# Side-chain substitutions in a minibinder for tetratricopeptide repeat domain 32

The target is tetratricopeptide repeat domain 32 from Lacertinae.

Target sequence: MDRGSTAESAPALNVLRDAHAAFREQRYERAEELYSSYIEYCACVSSHDLATAFNNRGQIKYLRVDFYEAMEDYTSAIEAWPEFEVPYYNRGLILYRLGFFDEAMKDFNKVLELNPKFEDASLSLKQTILDKEEKLKRNY

Starting binder sequence: METLEEVLEKAKEIIKAYDELREANENDPKLMKKIAKAARDAIRFIREYIEENGEESLTEEQKEVIEELERKLGSDGLKIVQ

Predicted starting complex, target first:
Amino acid sequence: MDRGSTAESAPALNVLRDAHAAFREQRYERAEELYSSYIEYCACVSSHDLATAFNNRGQIKYLRVDFYEAMEDYTSAIEAWPEFEVPYYNRGLILYRLGFFDEAMKDFNKVLELNPKFEDASLSLKQTILDKEEKLKRNY
Amino acid sequence: METLEEVLEKAKEIIKAYDELREANENDPKLMKKIAKAARDAIRFIREYIEENGEESLTEEQKEVIEELERKLGSDGLKIVQ
């Protein structure tokens, strides 16, 4: 897929809109197909839409309990639009739940750097610090 | 047919397995996926139970188990973009 091509076409925007609709209707297999089609065939200069498609496909994988595959999509969303805080938060939450506390803290701190008013990231960072401290005390 | 008490005992076992896997410093994606799927099934049952019977049907101890399960292994908390 040639990322250096033209701006998004109307068919590309229709695919993304249909993906969002399928996701809202909880038609997750169809939504994943549409997000994947957008990612593979609808290369554009709009990095935010590409990041959105990756992020939301990651959410579908997370709902399926494919944690590592979801994090791959969140990482791709970050690469597509590094100033978009949402995939950092989503990846951080999975990292926290898997027990990778230092990595989770890095992601939550990045969220707060990009959006200081992101309350869920502030709470998650505090909880991650507490859990890490408790683990260190047990291992002393 | 499972009862609420049976599901909550499973929830306690799920939480214990999750805590042990998290503490082991091992990356076991297949085991974590099994634990998370079991947790999601238990959460679904419990939410249906509460919808039918009301939250007041639960003891405080039962509520604490449910809250811990959802915090550690629930599907909530992630953000989508429209």

All structures and outcomes described here are predicted by computation, and none has been measured in the laboratory.

## 1. Arg22 to Glu

The starting binder serves as the first template. Its Arg22, in helix 1, lies against target Gly99 and Phe101 and forms a salt bridge with target Asp131. Once glutamate is introduced, the predicted interaction weakens greatly. The mutant has no reliably modelled binding mode, plausibly because attraction to Asp131 has become repulsion.

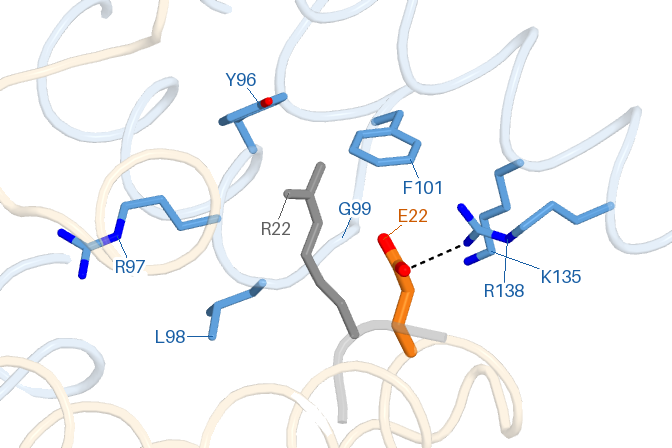
Arg22 to Glu, with the old side chain in gray, the new one in orange, and target residues including Gly99, Phe101 and Lys135 in blue. In every panel, a dashed line is a polar contact in that particular model; only those that persist from model to model count as bonds in the text.

## 2. Pro29 to Phe

Binder Pro29, in helix 2, rests on target Tyr68. The prediction for phenylalanine is that binding is essentially flat. The ring meets target Leu98 and Phe100 instead, which suggests an even trade between hydrophobic contacts.

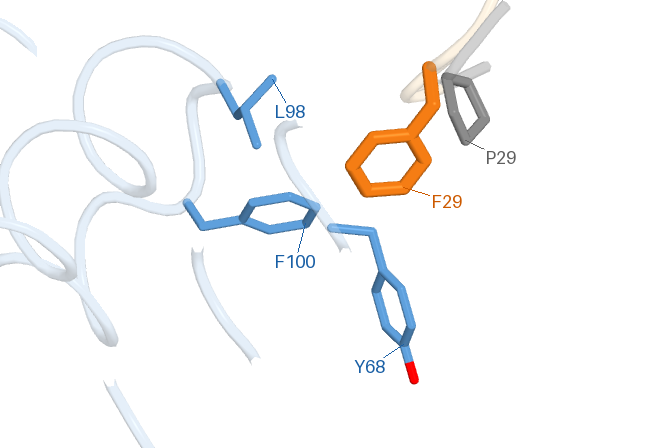
Pro29 to Phe, with target Tyr68, Leu98 and Phe100.

## 3. Ala36 to Leu

Binder Ala36, also in helix 2, touches target Phe67. Should the binder carry leucine here, its affinity is expected to hold steady. Leucine additionally reaches target Tyr68 and Leu98, but binder Lys37 leaves target Val65 and binder Arg40 loses a hydrogen bond, possibly offsetting the gain.

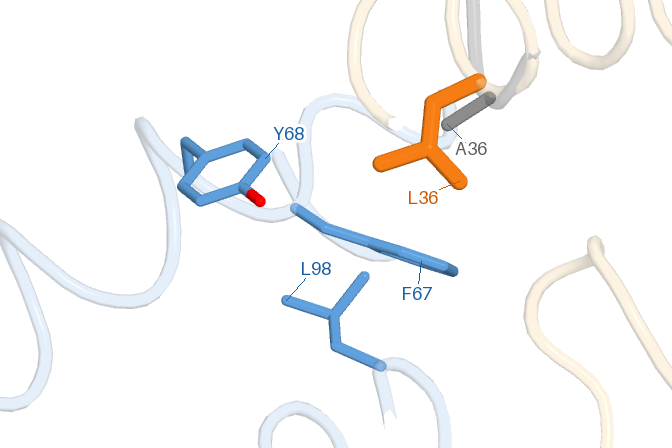
Ala36 to Leu, with the old binder superimposed on the new pose beside target Phe67, Tyr68 and Leu98.

## 4. Val81 to Tyr

In the binder's C-terminal tail, Val81 sits among target Thr52, Phe84 and Val86, its backbone hydrogen-bonded to target Asn56. With tyrosine introduced, the modelled interaction persists largely unaltered. The ring only grazes target His20 and Asn56, and the contacts do not explain why the loss of packing is tolerated.

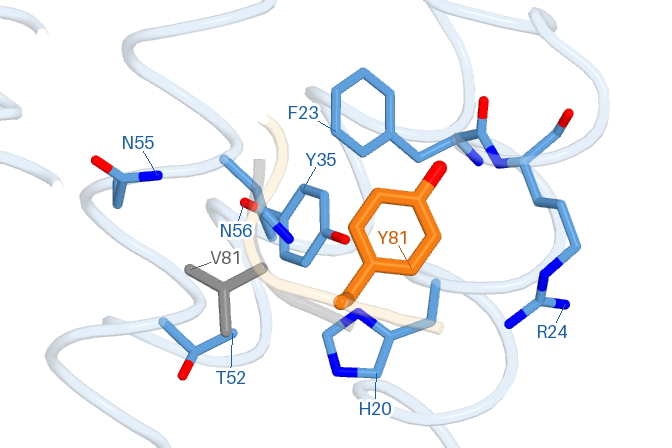
Val81 to Tyr, with target His20, Thr52 and Asn56.

## 5. Arg22 to Gly and Gln82 to Arg

This mutant replaces both Arg22, the partner of target Asp131, and the binder's terminal Gln82, which hydrogen-bonds to target Arg24. The computed verdict is that binding is down. No dependable complex emerges. Losing the salt bridge or bringing two arginines together could each be responsible.

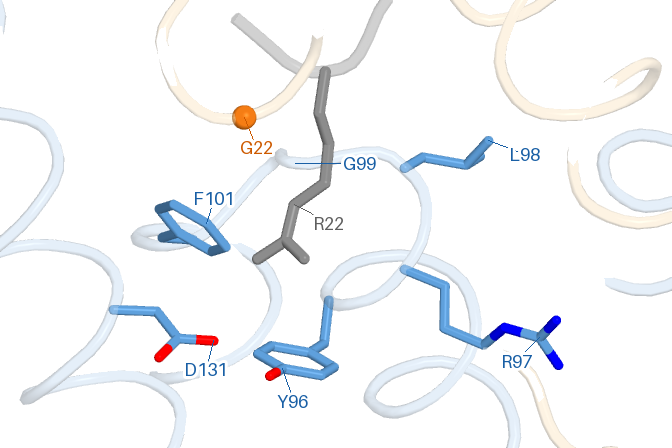
Arg22 to Gly, with target Gly99, Phe101 and Asp131.

## 6. Asn27 to Met and Arg40 to Val

Binder loop residue Asn27 hydrogen-bonds to target Tyr68. Binder Arg40, in helix 2, lies against target Tyr62, bonding to its side chain and to the backbone of target Tyr62 and Leu63. Should the binder carry both substitutions, its predicted affinity will fall. Its placement becomes uncertain, perhaps because neither nonpolar side chain can supply those hydrogen bonds.

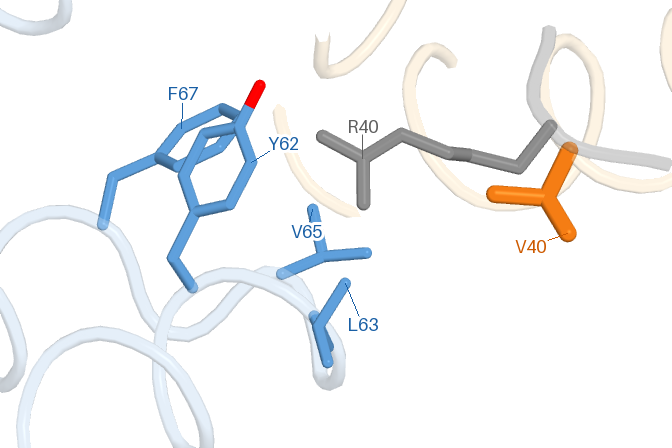
Arg40 to Val, overlaid on the template's pose beside target Tyr62, Leu63 and Val65.

## 7. Arg22 to Leu and Leu78 to Phe

Binder Arg22 pairs with target Asp131, while tail residue Leu78 nestles among target Gln59, Tyr62, Asn90 and Leu93. Once both are replaced, the predicted interaction stays much the same. Leu22 only skims target residues 97 to 99, whereas Phe78 keeps the old contacts and adds target Tyr74 and Ile94. A neutral pair may conceal opposing effects.

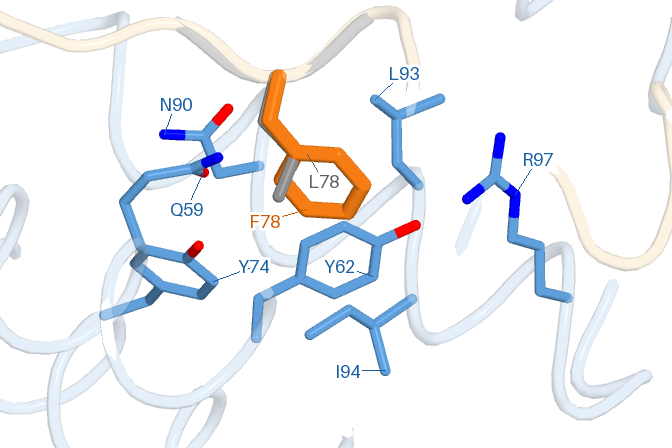
Leu78 to Phe, with target Tyr62, Tyr74, Leu93 and Ile94.

## 8. Ile80 to Ala

Ile80, in the binder's tail, contacts target Phe23 and Gln59. For alanine, the call is that predicted binding is flat. The methyl group still touches Phe23 and the backbone now hydrogen-bonds to Gln59, so isoleucine's extra bulk appears to contribute little.

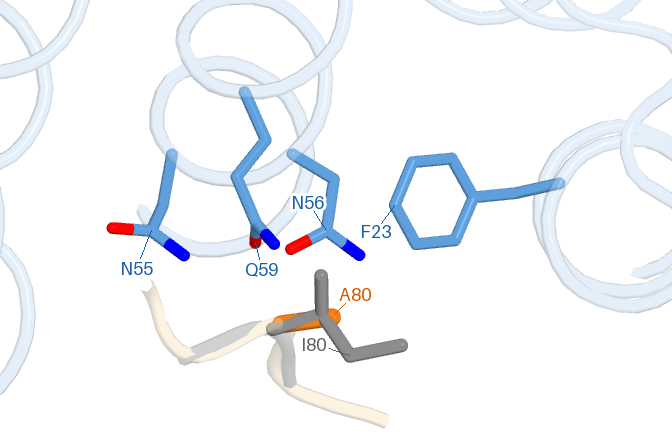
Ile80 to Ala, with target Phe23 and Gln59.

## 9. Arg40 to Glu

Binder Arg40 donates hydrogen bonds to the backbone of target Tyr62 and Leu63. Should glutamate take its place, affinity is expected to fall. The binder cannot be positioned with confidence. A carboxylate cannot donate to backbone carbonyls, and neither can valine, so one cause may underlie both results at this position.

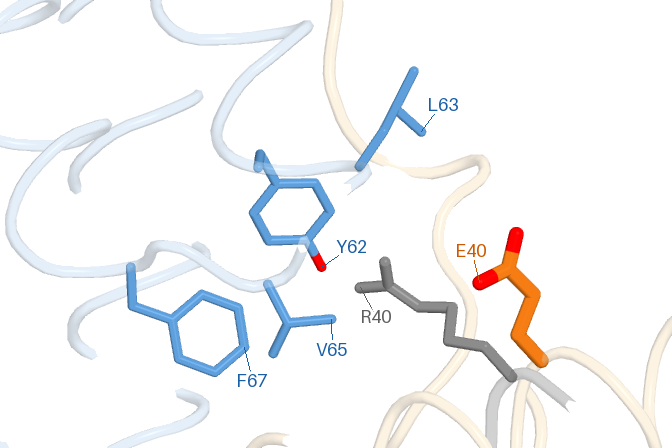
Arg40 to Glu, with target Tyr62, Leu63 and Val65.

## 10. Arg22 to Pro and Lys79 to Gln

Binder Arg22 and Lys79 form salt bridges with target Asp131 and Asp120, respectively. Lys79 also lies along target Tyr89 and Phe118, its backbone bonded to target Asn55 and Asn90. Once both substitutions are introduced, the computed interaction is about as strong as before.

Gln79 preserves the packing and backbone bonds and hydrogen-bonds to Asp120. Pro22 makes little contact, but binder Arg71 takes over the pairing with Asp131, which may compensate.

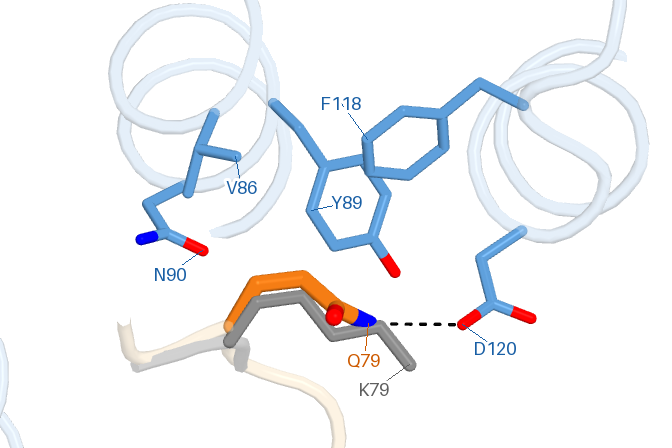
Lys79 to Gln, with target Tyr89, Phe118 and Asp120.

## 11. Arg22 to Leu

The template is still the starting binder, with Arg22 against target Gly99, Phe101 and Asp131. The prediction for leucine alone is that binding is up, and this mutant becomes the template.

Leu22 rests on Gly99 and its backbone bonds to target Lys135. Meanwhile binder Arg71, in helix 3, engages target Tyr96, Arg97 and Gln127. These contacts may together outweigh the lost salt bridge. Comparison with mutant 7 suggests that Phe78 cancels the benefit there.

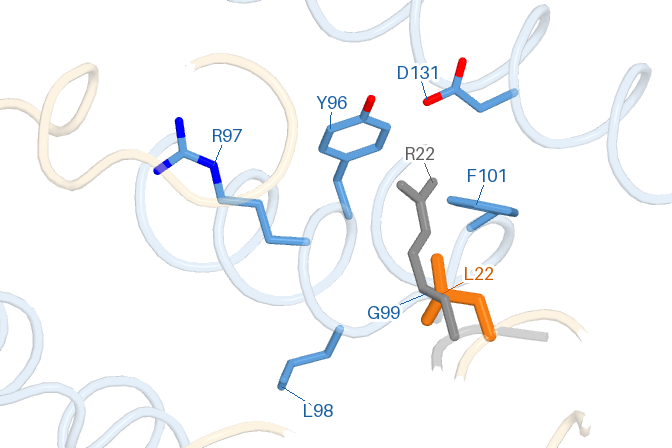
Arg22 to Leu, with target Tyr96, Gly99 and Asp131.

## 12. Lys33 to Asn and Leu78 to Tyr

Binder Lys33, in helix 2, touches target Val65 and pairs with target Asp66. Binder Leu78 occupies the pocket around target Tyr62, Tyr74 and Leu93. Should the binder carry both substitutions, its predicted affinity will fall sharply. No trustworthy arrangement is found. Asparagine cannot keep the salt bridge, and tyrosine may be too large or polar for the pocket, but their effects cannot be separated.

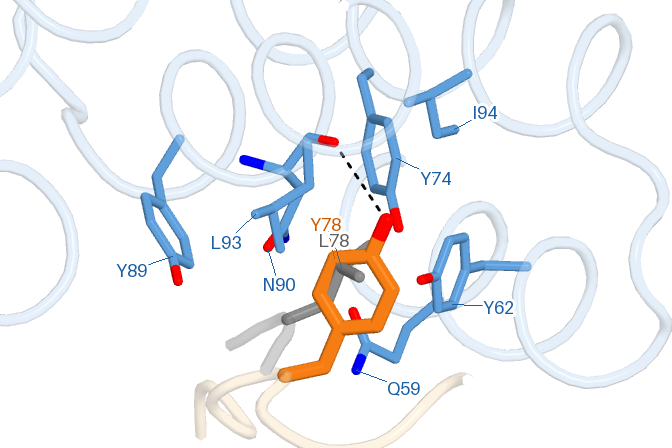
Leu78 to Tyr, with target Tyr62, Tyr74 and Leu93.

## 13. Gln82 to Val

Binder Gln82 leans on target Arg24 and hydrogen-bonds to it. Once valine is introduced, the modelled interaction persists with little change. Valine contacts target His20, Phe23 and Arg24, apparently exchanging a hydrogen bond for packing of similar worth. The template keeps glutamine.

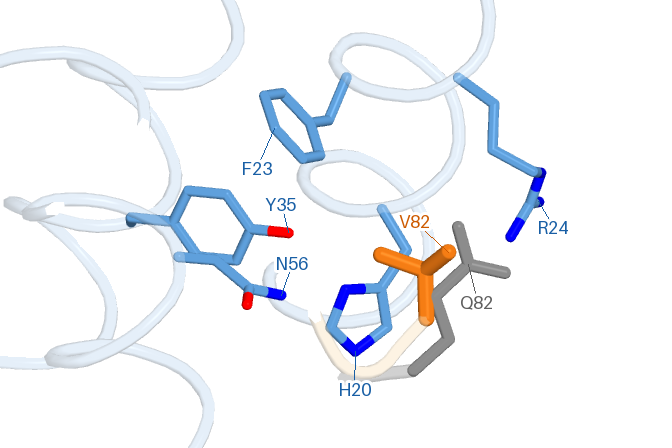
Gln82 to Val, with target His20, Phe23 and Arg24.

## 14. Glu23 to Asp

Binder Glu23, in helix 1, forms a salt bridge with target Arg138. The call for aspartate is that predicted binding is up, and the substitution joins Leu22 in the template. The same bridge remains, so the contacts do not explain the gain, although a shorter side chain may give up less freedom on pairing.

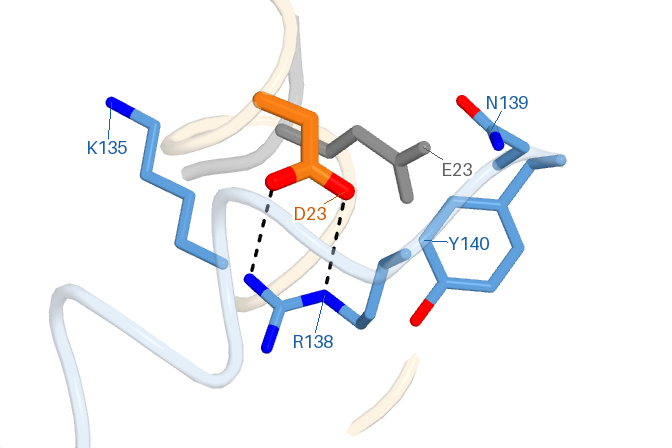
Glu23 to Asp, with target Lys135 and Arg138.

## 15. Asp76 to Gly and Ile80 to Phe

In the binder's tail, the backbone of Asp76 bonds to target Arg97, and Ile80 touches target Phe23 and Gln59. Should the binder carry both substitutions, its affinity is expected to rise greatly. Both enter the template.

Gly76 retains the backbone bond. Phe80 spreads across target His20, Phe23, Arg24 and Asn56, with its backbone bonded to Gln59. The ring probably covers this surface more fully, and glycine may help the tail bend, but neither can be credited alone.

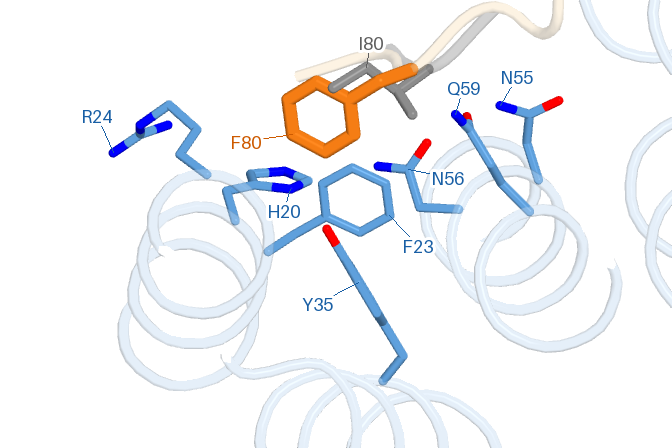
Ile80 to Phe, with target His20, Phe23, Arg24 and Asn56.

## 16. Phe80 to Pro and Val81 to Phe

Binder Phe80 covers the patch around target Phe23, and binder Val81 meets target Thr52, Phe84 and Val86. Once both are replaced, the predicted interaction weakens severely.

Pro80 keeps only Phe23, Phe81 loses Val86, and binder Leu78 slips away from target Tyr74 and Ile94. Proline lacks both an aromatic ring and a backbone amide hydrogen, which could explain the lost packing and the missing bond to target Gln59. The added bulk at position 81 may also contribute.

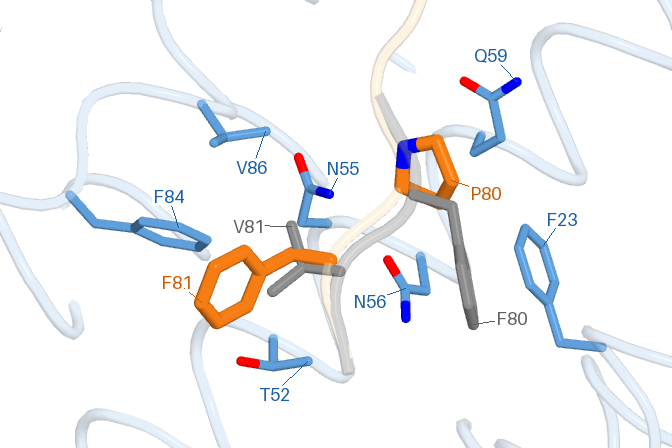
Phe80 to Pro and Val81 to Phe, with target Phe23, Thr52, Gln59 and Phe84.

## 17. Pro29 to Ile and Lys72 to Phe

Binder Pro29 rests on target Tyr68, while binder Lys72, in helix 3, just brushes target Tyr96, Arg97 and Asp131. The computed verdict on this pair is that binding is far down. The complex is too uncertain to inspect. Since position 29 tolerates phenylalanine in an earlier template, suspicion falls on the loss of positive charge near Asp131, though isoleucine is not cleared.

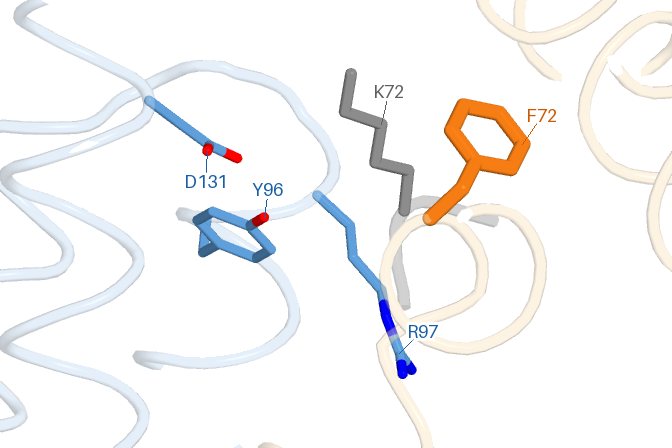
Lys72 to Phe, overlaid on the template's pose beside target Tyr96, Arg97 and Asp131.

## 18. Arg71 to Lys

Binder Arg71 hydrogen-bonds to target Tyr96, lies against it and target Gln127, and bonds through its backbone to target Arg97. Should the binder carry lysine, its predicted affinity will fall steeply. Of these contacts, only the backbone bond survives. Charge is conserved, so the reach and flat hydrogen-bonding end of arginine seem to be what matter.

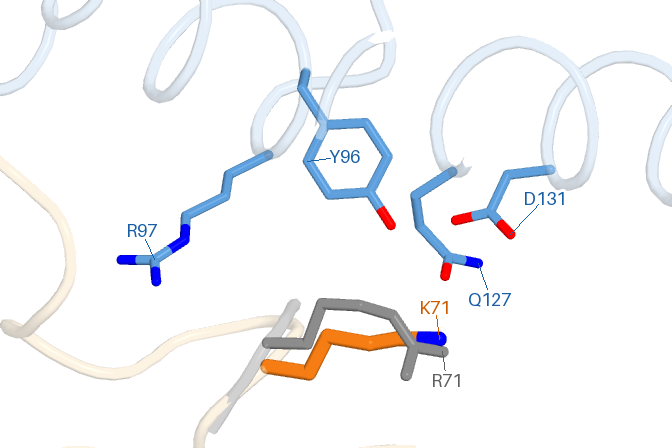
Arg71 to Lys, with target Tyr96, Arg97 and Gln127.

## 19. Lys72 to Asp

Binder Lys72 makes only glancing contact with target Tyr96, Arg97 and Asp131. Once aspartate is introduced, the modelled interaction weakens greatly. The new carboxylate sits near Asp131, and binder Arg71 loses its hydrogen bond to Tyr96. Repulsion is the likely cause, consistent with the value of positive charge suggested by mutant 17.

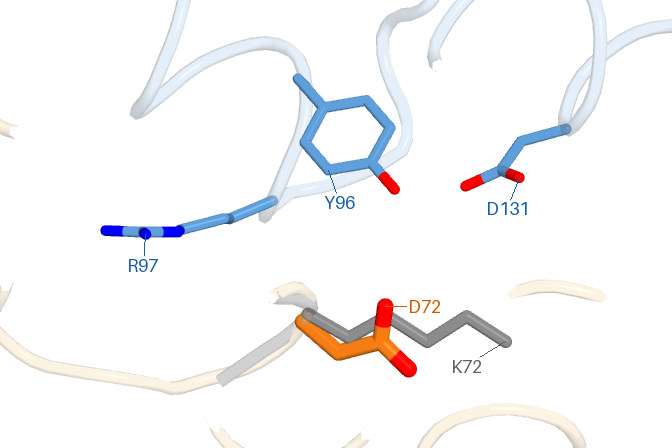
Lys72 to Asp, with target Tyr96, Arg97 and Asp131.

## What the target wants from a binder

The best design is mutant 15, which carries Arg22 to Leu, Glu23 to Asp, Asp76 to Gly and Ile80 to Phe. It has a confidently modelled interface and is predicted to bind far better than the starting binder.

Final sequence: METLEEVLEKAKEIIKAYDELLDANENDPKLMKKIAKAARDAIRFIREYIEENGEESLTEEQKEVIEELERKLGSGGLKFVQ

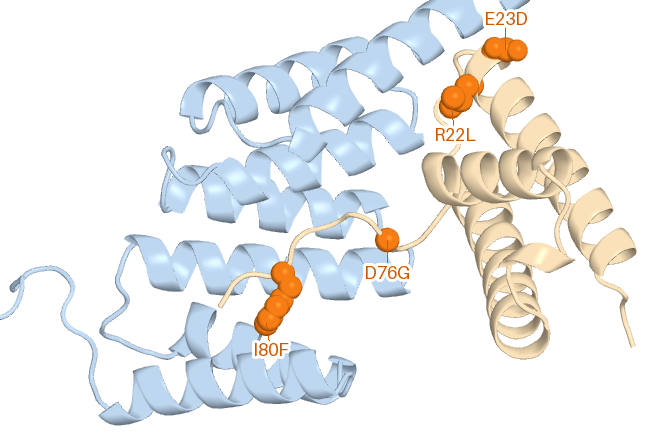
The final complex, with the target in pale blue, the binder in pale orange and the substituted side chains as orange spheres.

In the binder's tail, the predictions favor Leu78 in the pocket around target Tyr62 and Leu93, and Gly76 together with an aromatic Phe80 beside target Phe23. The tail's backbone supplies hydrogen bonds to target Asn55, Asn56, Gln59, Asn90 and Arg97.

On the binder's helices, they favor leucine at 22 against target Gly99, aspartate at 23 opposite target Arg138, arginine at 40 bonding to the target backbone, arginine at 71 against target Tyr96, and lysine at 72 near target Asp131. Binder positions 29, 36, 81 and 82 each accept a different side chain without predicted gain.

The predictions disfavor acidic residues at binder positions 22, 40 and 72, and even the conservative lysine at 71. On the less direct evidence of paired substitutions, they also argue against aromatic rings at 78 and proline at 80.